# Antibody variants against a Spiroplasma DUF1904 protein

The target is a DUF1904 domain-containing protein from an unclassified Spiroplasma.

Target sequence: MPIIKFSGTTQKQIEEYSKKVDEICELIVAKKENIFFINQDVDVVRGNGEYSIIVNVEWMSRLDKQQIFADHLKSFFGKEGTTVGVIFYDINEKFYLNGKKVG

Starting Fv (H: heavy, L: light, each numbered sequentially; unprefixed residues are the target's): VH: EVQLVQSGAEVKKPGASVKVSCKASGYTFTHYFIHWVRQAPGQGLEWMGRILQSFDYTNYAQKFQGRVTMTRDTSISTAYMELSRLRSDDTAVYYCARNWALYWGQGTLVTVSS VL: QSVLTQPPSVSEAPRQRVTISCSGSSSNIGNFDVHWYQQLPGKAPKLLIYYDDERSAGVSDRFSGSKSGTSASLAISGLQSEDEADYYCAAYDESTDEYVFGGGTKLTVL

The predicted pose of the binder on its target:
């Protein structure tokens, strides 16, 4: 059940990406009602000065899906040479939605 | 209205290949997987694999690995399934479906006979 | 053998109720949603129930789905002759990273 947090993007970029929610959920085995796209609304300053995006993914571990999801994010956000960093955090039965444990 | 329109019926000899097309309309083609499912005469449904439209990712059922190739042409919103080294037990109706089978094409009969 | 097990056939009289079972494992039904399909003779499959118990648009409330543990059920009440069809359950199977269908159940309304 993924919470996907974006740093260095615009709100519009996230909204356009979220239109792919059905394929994203199939790709990473998630339910559409349990996925969140969050704009952290910050700039990313990479040590080499290049424009970069950082994506933090909090989810129930899907180790076999990490590479393909990182590729999916890069395919959308990595245009014009933008660096896309993706970090996965395992959430182990710690997410409750409206009082119900969802993962 | 979401529509998946498949190519017409085909008759093939054993050892040949068949390529079935699935033209999508009524939605943004690059936002959804296309799945391929077949059904032999009098038999149940059998999942063959899926293809992502926005970039190069396919996932084939183990039974068809090495014989099936799924491709797409996003410029014409069309997915393709090619099955090679056909044999008589490949005679079936082949379906494309979107969204893990929420929307189905009309089916394409492929008959393999000598 | 199908990964998901369904009875090959069931029959029941008009206006009665029938259930169709679908038995799987923790790698599929136990942890992932079950979908149900109706296939009329000569037609493509049609989605009836998705996410275990949600009816597809336009599907009568005579159709309902449920799941307990590694087993799922499709119930059809008020049986009508037009309900005669093949019915399939389906789910994702994480052990193979494949989607699987049950073997199908032929419903006859007598």

Every structure and outcome here was predicted, and none was measured.

## 1. H:H31N and H:F55I

H:His31 lay against Lys19 and Lys20, hydrogen-bonding to the Lys19 backbone, while H:Phe55 covered Ile68, Asp71, His72 and Ser75. Replacing both was predicted to strengthen binding, and this variant became the reference. H:Asn31 bonded to Lys20 instead, H:Ile55 gave up only Ser75, and H:Trp100 gained packing on Glu26. Smaller side chains may have suited these helical surfaces.

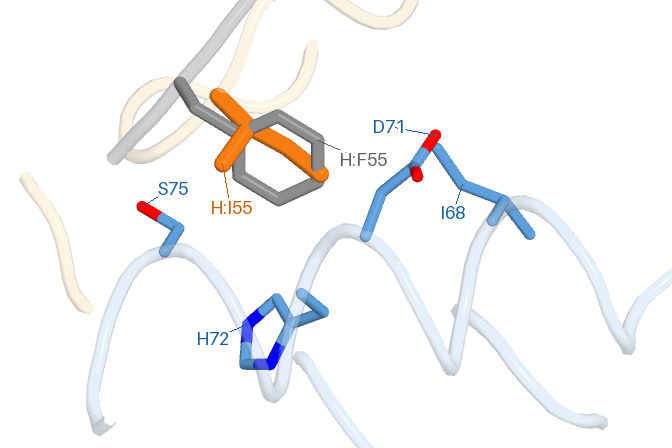
H:F55I beside Ile68, Asp71, His72 and Ser75, with the old side chain gray, the new one orange and target residues blue. These views use one predicted model apiece and draw its polar contacts as dashes; the text counts only contacts that most of the models share.

## 2. L:Y92I and L:D97H

L:Tyr92 rested on Val29, and L:Asp97 formed a salt bridge with Lys65 near the like-charged Asp64. The calculation strongly disfavored the variant. No reliable pose emerged, possibly because an aromatic contact and a charge pair were removed together.

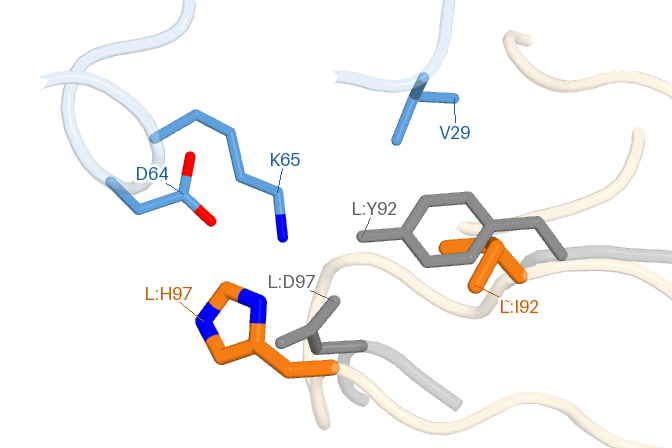
L:D97H and L:Y92I with Val29, Asp64 and Lys65.

## 3. H:F33Y, H:N99L and L:Y99R

H:Phe33 packed against Glu23, Glu26 and Leu27. H:Asn99 grazed Asp22 and Glu26, and L:Tyr99 grazed Glu26. The variant came out far behind in the prediction. Its placement was uncertain, so crowding around Glu26 was only a possible explanation.

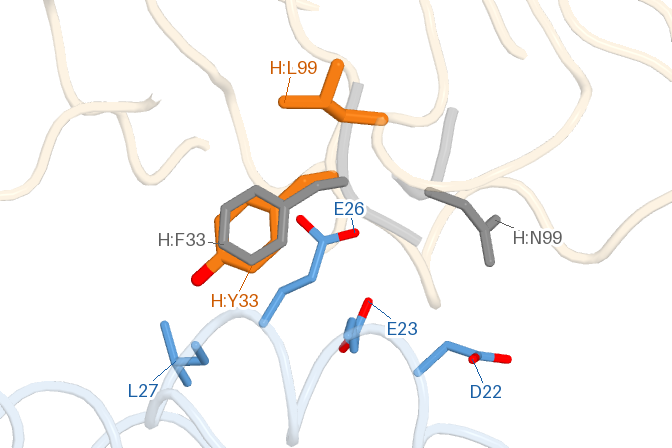
H:F33Y and H:N99L overlaid on the reference pose, with Asp22, Glu23, Glu26 and Leu27.

## 4. H:T30S, H:Y32D and H:Y57R

The backbones of H:Thr30 and H:Tyr32 bonded to Lys20 and Glu23, respectively. H:Tyr32 also lay on Asp22, and H:Tyr57 on Leu27 and Ile68. Much weaker binding was predicted, with no dependable pose. A carboxylate beside Asp22 and a charge on the hydrophobic patch were both plausible liabilities.

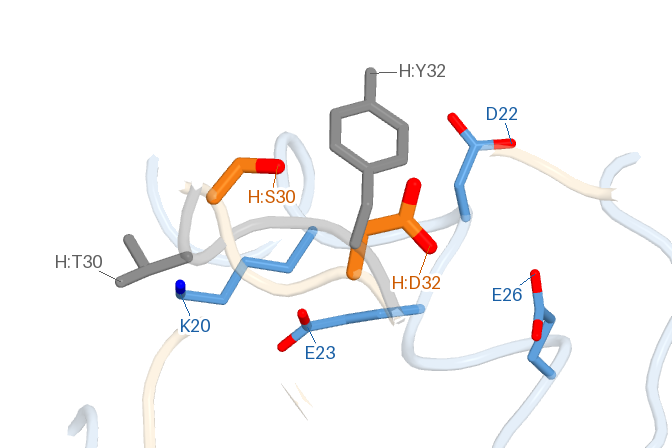
H:Y32D and H:T30S overlaid on the reference pose, with Lys20, Asp22, Glu23 and Glu26.

## 5. H:N99R and L:D97E

H:Asn99 brushed Asp22 and Glu26, while L:Asp97 paired with Lys65. The modelled interaction got far weaker, and the complex could not be placed with confidence. Both new charges looked complementary, but the longer side chains may not have fitted.

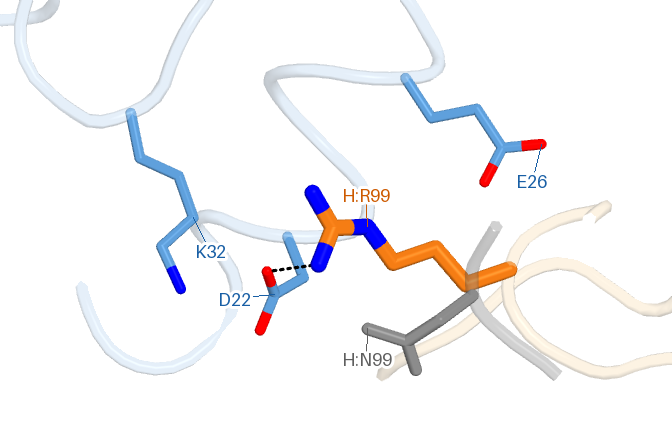
H:N99R with Asp22, Glu26 and Lys32.

## 6. H:Q53I and H:N99G

H:Gln53 had no lasting target contact, and H:Asn99 only skimmed Asp22 and Glu26. The calculation favored this pair, making it the new reference. H:Ile53 stayed clear of the target and H:Gly99 just reached Glu26, but H:Leu52 gained packing on Leu27. Freeing space at H:99 may have eased the fit, consistent with the setbacks involving leucine and arginine there.

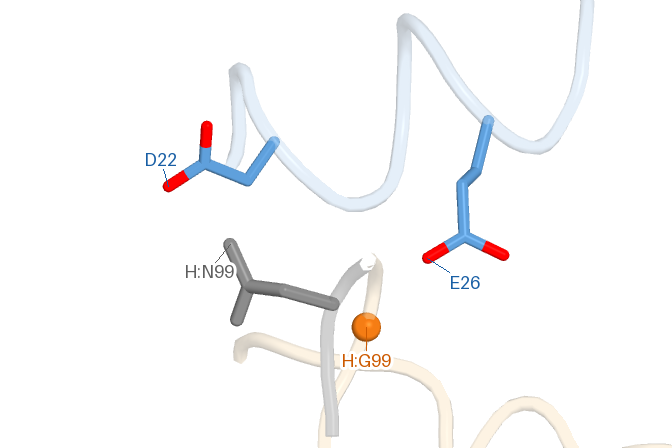
H:N99G with Asp22 and Glu26.

## 7. H:I55F, H:G99N and L:E98A

H:Ile55 sat on Ile68, Asp71 and His72, H:Gly99 grazed Glu26, and L:Glu98 had no steady partner. This variant was predicted to bind more weakly. H:Phe55 traded His72 for Ser75, and H:Leu52 lost Leu27. H:Asn99 again brushed Asp22 and Glu26, L:Ala98 made no steady contact, and L:Tyr92 gained a hydrogen bond to Lys65. Restoring heavy-chain bulk may have disturbed the fit.

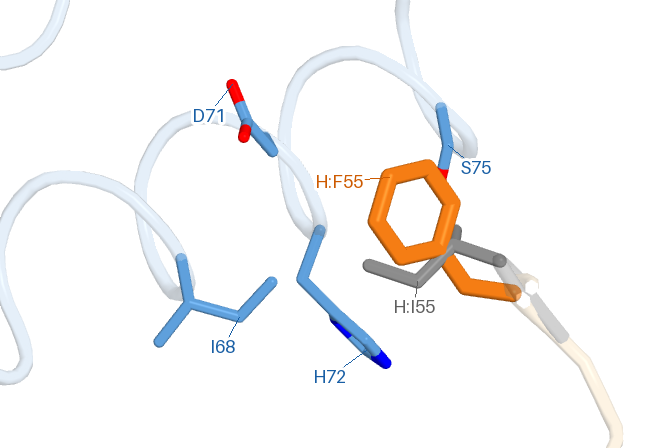
H:I55F with Ile68, Asp71, His72 and Ser75.

## 8. H:W100G, L:F32Y and L:D93E

H:Trp100 leaned on Glu26 and L:Phe32 on Val29, while L:Asp93 had no persistent contact. Predicted binding was essentially unchanged, so the reference stayed. H:Gly100 scarcely reached Glu26, L:Tyr32 kept Val29, and L:Glu93 found no partner. The tryptophan ring apparently contributed little, unless the other edits compensated.

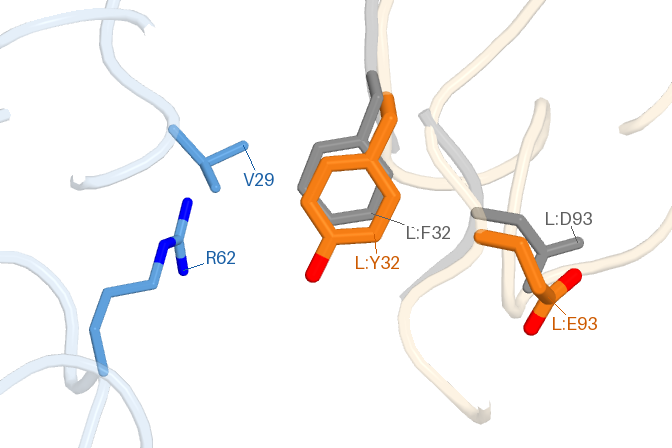
L:F32Y and L:D93E with Val29 and Arg62.

## 9. H:T30Q, H:N31S and L:D97G

H:Thr30, through its backbone, and H:Asn31 both hydrogen-bonded to Lys20, and L:Asp97 paired with Lys65. These edits were predicted to weaken binding sharply, leaving no trustworthy pose. Glycine could not preserve the salt bridge, and shorter serine may have missed Lys20.

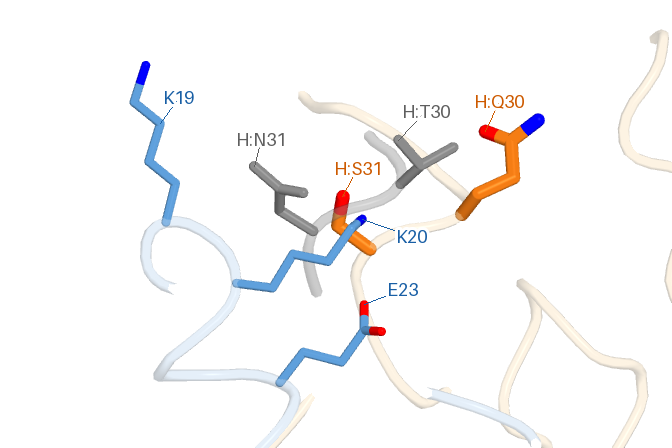
H:N31S and H:T30Q with Lys19, Lys20 and Glu23.

## 10. H:L52F and L:D33E

H:Leu52 touched Glu23 and Leu27, and L:Asp33 packed and formed a salt bridge with Lys31. The prediction put the variant far behind. L:Glu33 kept both interactions, and H:Phe52 added Glu26. However, H:Phe33 shifted from Glu23 and Leu27 toward Asp22, and H:Tyr32 lost its backbone bond to Glu23. Despite new packing by H:Asn31 and H:Arg50, the added ring probably did harm by displacing its neighbors.

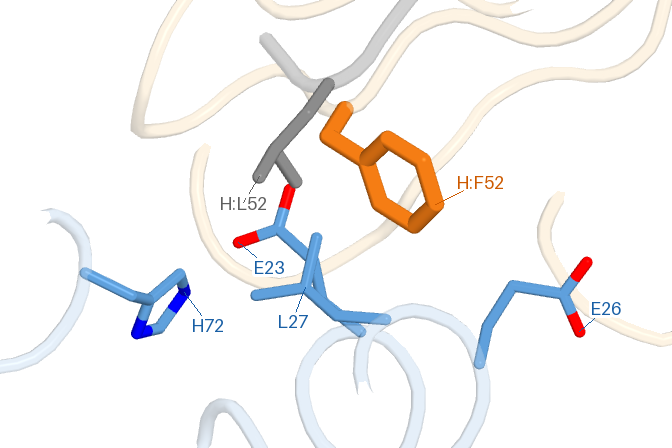
H:L52F with Glu23, Glu26, Leu27 and His72.

## 11. H:N31D, H:I55F and H:W100Y

H:Asn31 bonded to Lys20, H:Ile55 covered Ile68, Asp71 and His72, and H:Trp100 met Glu26. The modelled interaction got weaker. H:Asp31 made a salt bridge with Lys20 but no longer packed on it, and H:Tyr100 retained Glu26. H:Phe55 again exchanged His72 for Ser75, adding to the suspicion that isoleucine fitted better.

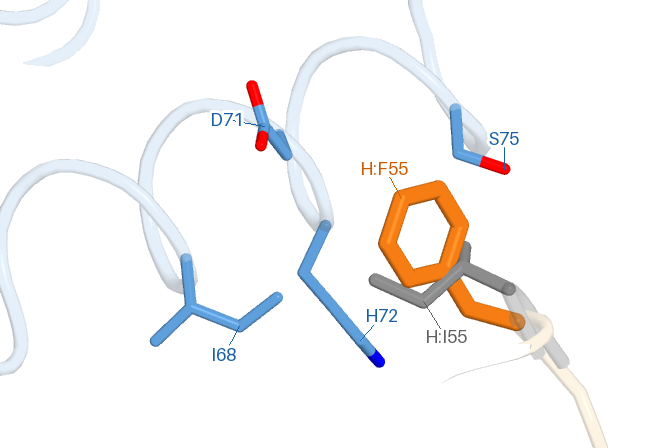
H:I55F against Ile68, Asp71, His72 and Ser75.

## 12. H:L52A, H:D56G and L:E54K

H:Leu52 packed on Glu23 and Leu27, whereas H:Asp56 and L:Glu54 had no steady contacts. Tighter binding was predicted, and the variant became the reference. H:Ala52 kept only Glu23, H:Gly56 stayed clear, and L:Lys54 brushed Glu33. H:Asn31 gained hydrogen bonds to the backbones of Lys19 and Glu23. The H:Ile53 backbone also bonded to Glu23, while that of H:Tyr32 let go. Alanine may have allowed a closer approach, and removing two acids may have reduced repulsion from this acid-rich face.

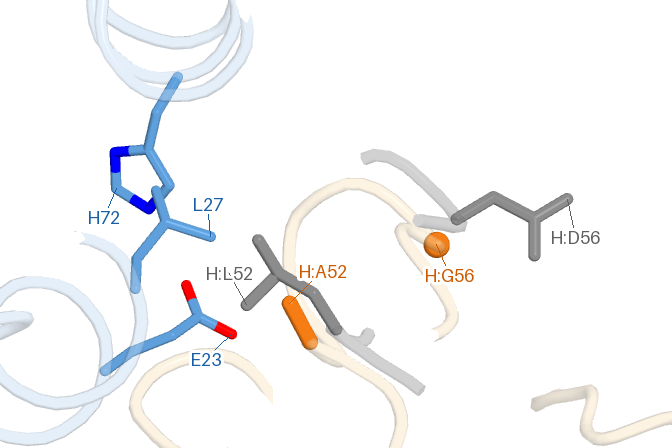
H:L52A and H:D56G with Glu23, Leu27 and His72.

## 13. L:F32Y, L:S56A and L:E94D

Of these positions, only L:Phe32 steadily touched the target, at Val29. The variant came out about level in the prediction and was not retained. L:Tyr32 preserved that packing and the other two found no partners, suggesting that either ring served.

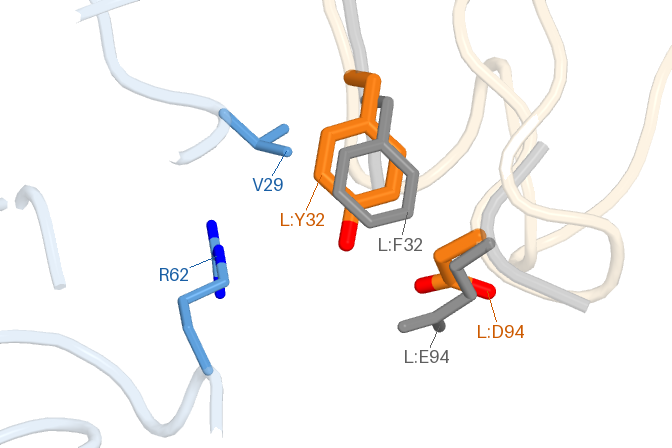
L:F32Y and L:E94D with Val29 and Arg62.

## 14. H:I34M and L:D93E

Neither H:Ile34 nor L:Asp93 made a lasting target contact. The calculation showed no clear preference, and the reference stood. Both replacements also stayed off the target, which probably explained the tolerance. L:Asp97 was no longer close to Asp64, without evident benefit.

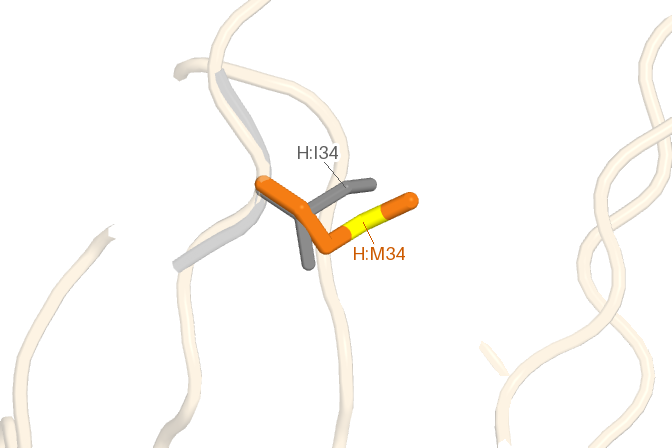
H:I34M, with no target residue near enough to draw.

## 15. H:T30R, H:N31E and H:Y32R

The H:Thr30 backbone bonded to Lys20, H:Asn31 to Lys19, Lys20 and Glu23, and H:Tyr32 lay on Asp22. Predicted binding weakened greatly, and no credible pose was found. Three long, charged side chains may have disrupted this closely fitted loop.

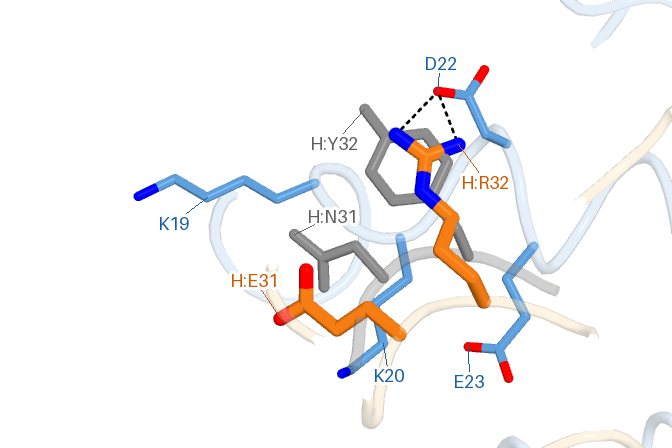
H:N31E and H:Y32R with Lys19, Lys20, Asp22 and Glu23.

## 16. H:Y32K and H:I53T

H:Tyr32 packed on Asp22, and the H:Ile53 backbone bonded to Glu23. The calculation disfavored the variant. H:Lys32 formed a salt bridge with Asp22, H:Thr53 kept the backbone bond, and H:Thr30 added a bond to Lys20, but L:Asp33 lost its packing on Lys31. An exposed charge pair may have been a poor substitute for the ring.

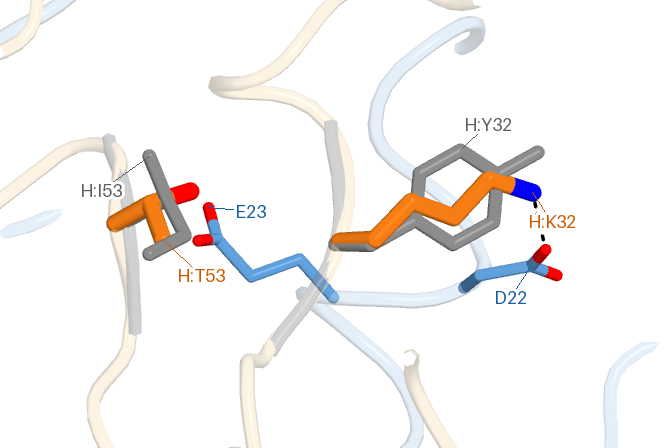
H:Y32K and H:I53T with Asp22 and Glu23.

## The best design and what the target wants

Variant 12 was best overall, with a confidently modelled interface and far stronger predicted binding than the start. It carried H:H31N, H:L52A, H:Q53I, H:F55I, H:D56G, H:N99G and L:E54K.

Final Fv: VH: EVQLVQSGAEVKKPGASVKVSCKASGYTFTNYFIHWVRQAPGQGLEWMGRIAISIGYTNYAQKFQGRVTMTRDTSISTAYMELSRLRSDDTAVYYCARGWALYWGQGTLVTVSS VL: QSVLTQPPSVSEAPRQRVTISCSGSSSNIGNFDVHWYQQLPGKAPKLLIYYDDKRSAGVSDRFSGSKSGTSASLAISGLQSEDEADYYCAAYDESTDEYVFGGGTKLTVL

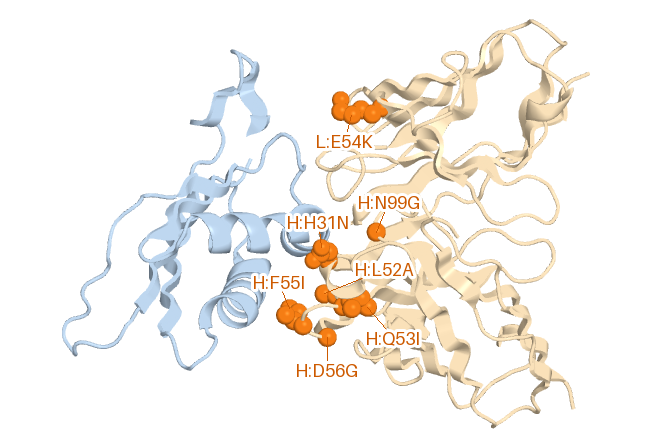
The final complex, with the target pale blue, the binder pale orange and side chains changed from the start as orange spheres.

Because no edit was tested alone, preferences at single positions remain inferences. The predictions favored a close heavy-chain fit along the helix from Lys19 to Leu27, with asparagine at H:31 for hydrogen bonding, aromatic rings at H:32 and H:33, and little bulk at H:52 and H:99. H:Ser54 bonded to Glu23 and His72, while H:His35 and H:Arg50 held Glu26, though these three were never varied.

The favored designs covered Leu27, Ile68 and His72 with H:Tyr57 and H:Ile55, and Val29 with rings at L:32 and L:92. Aspartates at L:33 and L:97 paired with Lys31 and Lys65, and every variant altering either fared far worse in the calculation. H:34, H:100 and L:93 appeared more tolerant.

The predictions argued against phenylalanine at H:52 or H:55, large side chains at H:99, and charges at H:31 or H:32, even where a new salt bridge formed.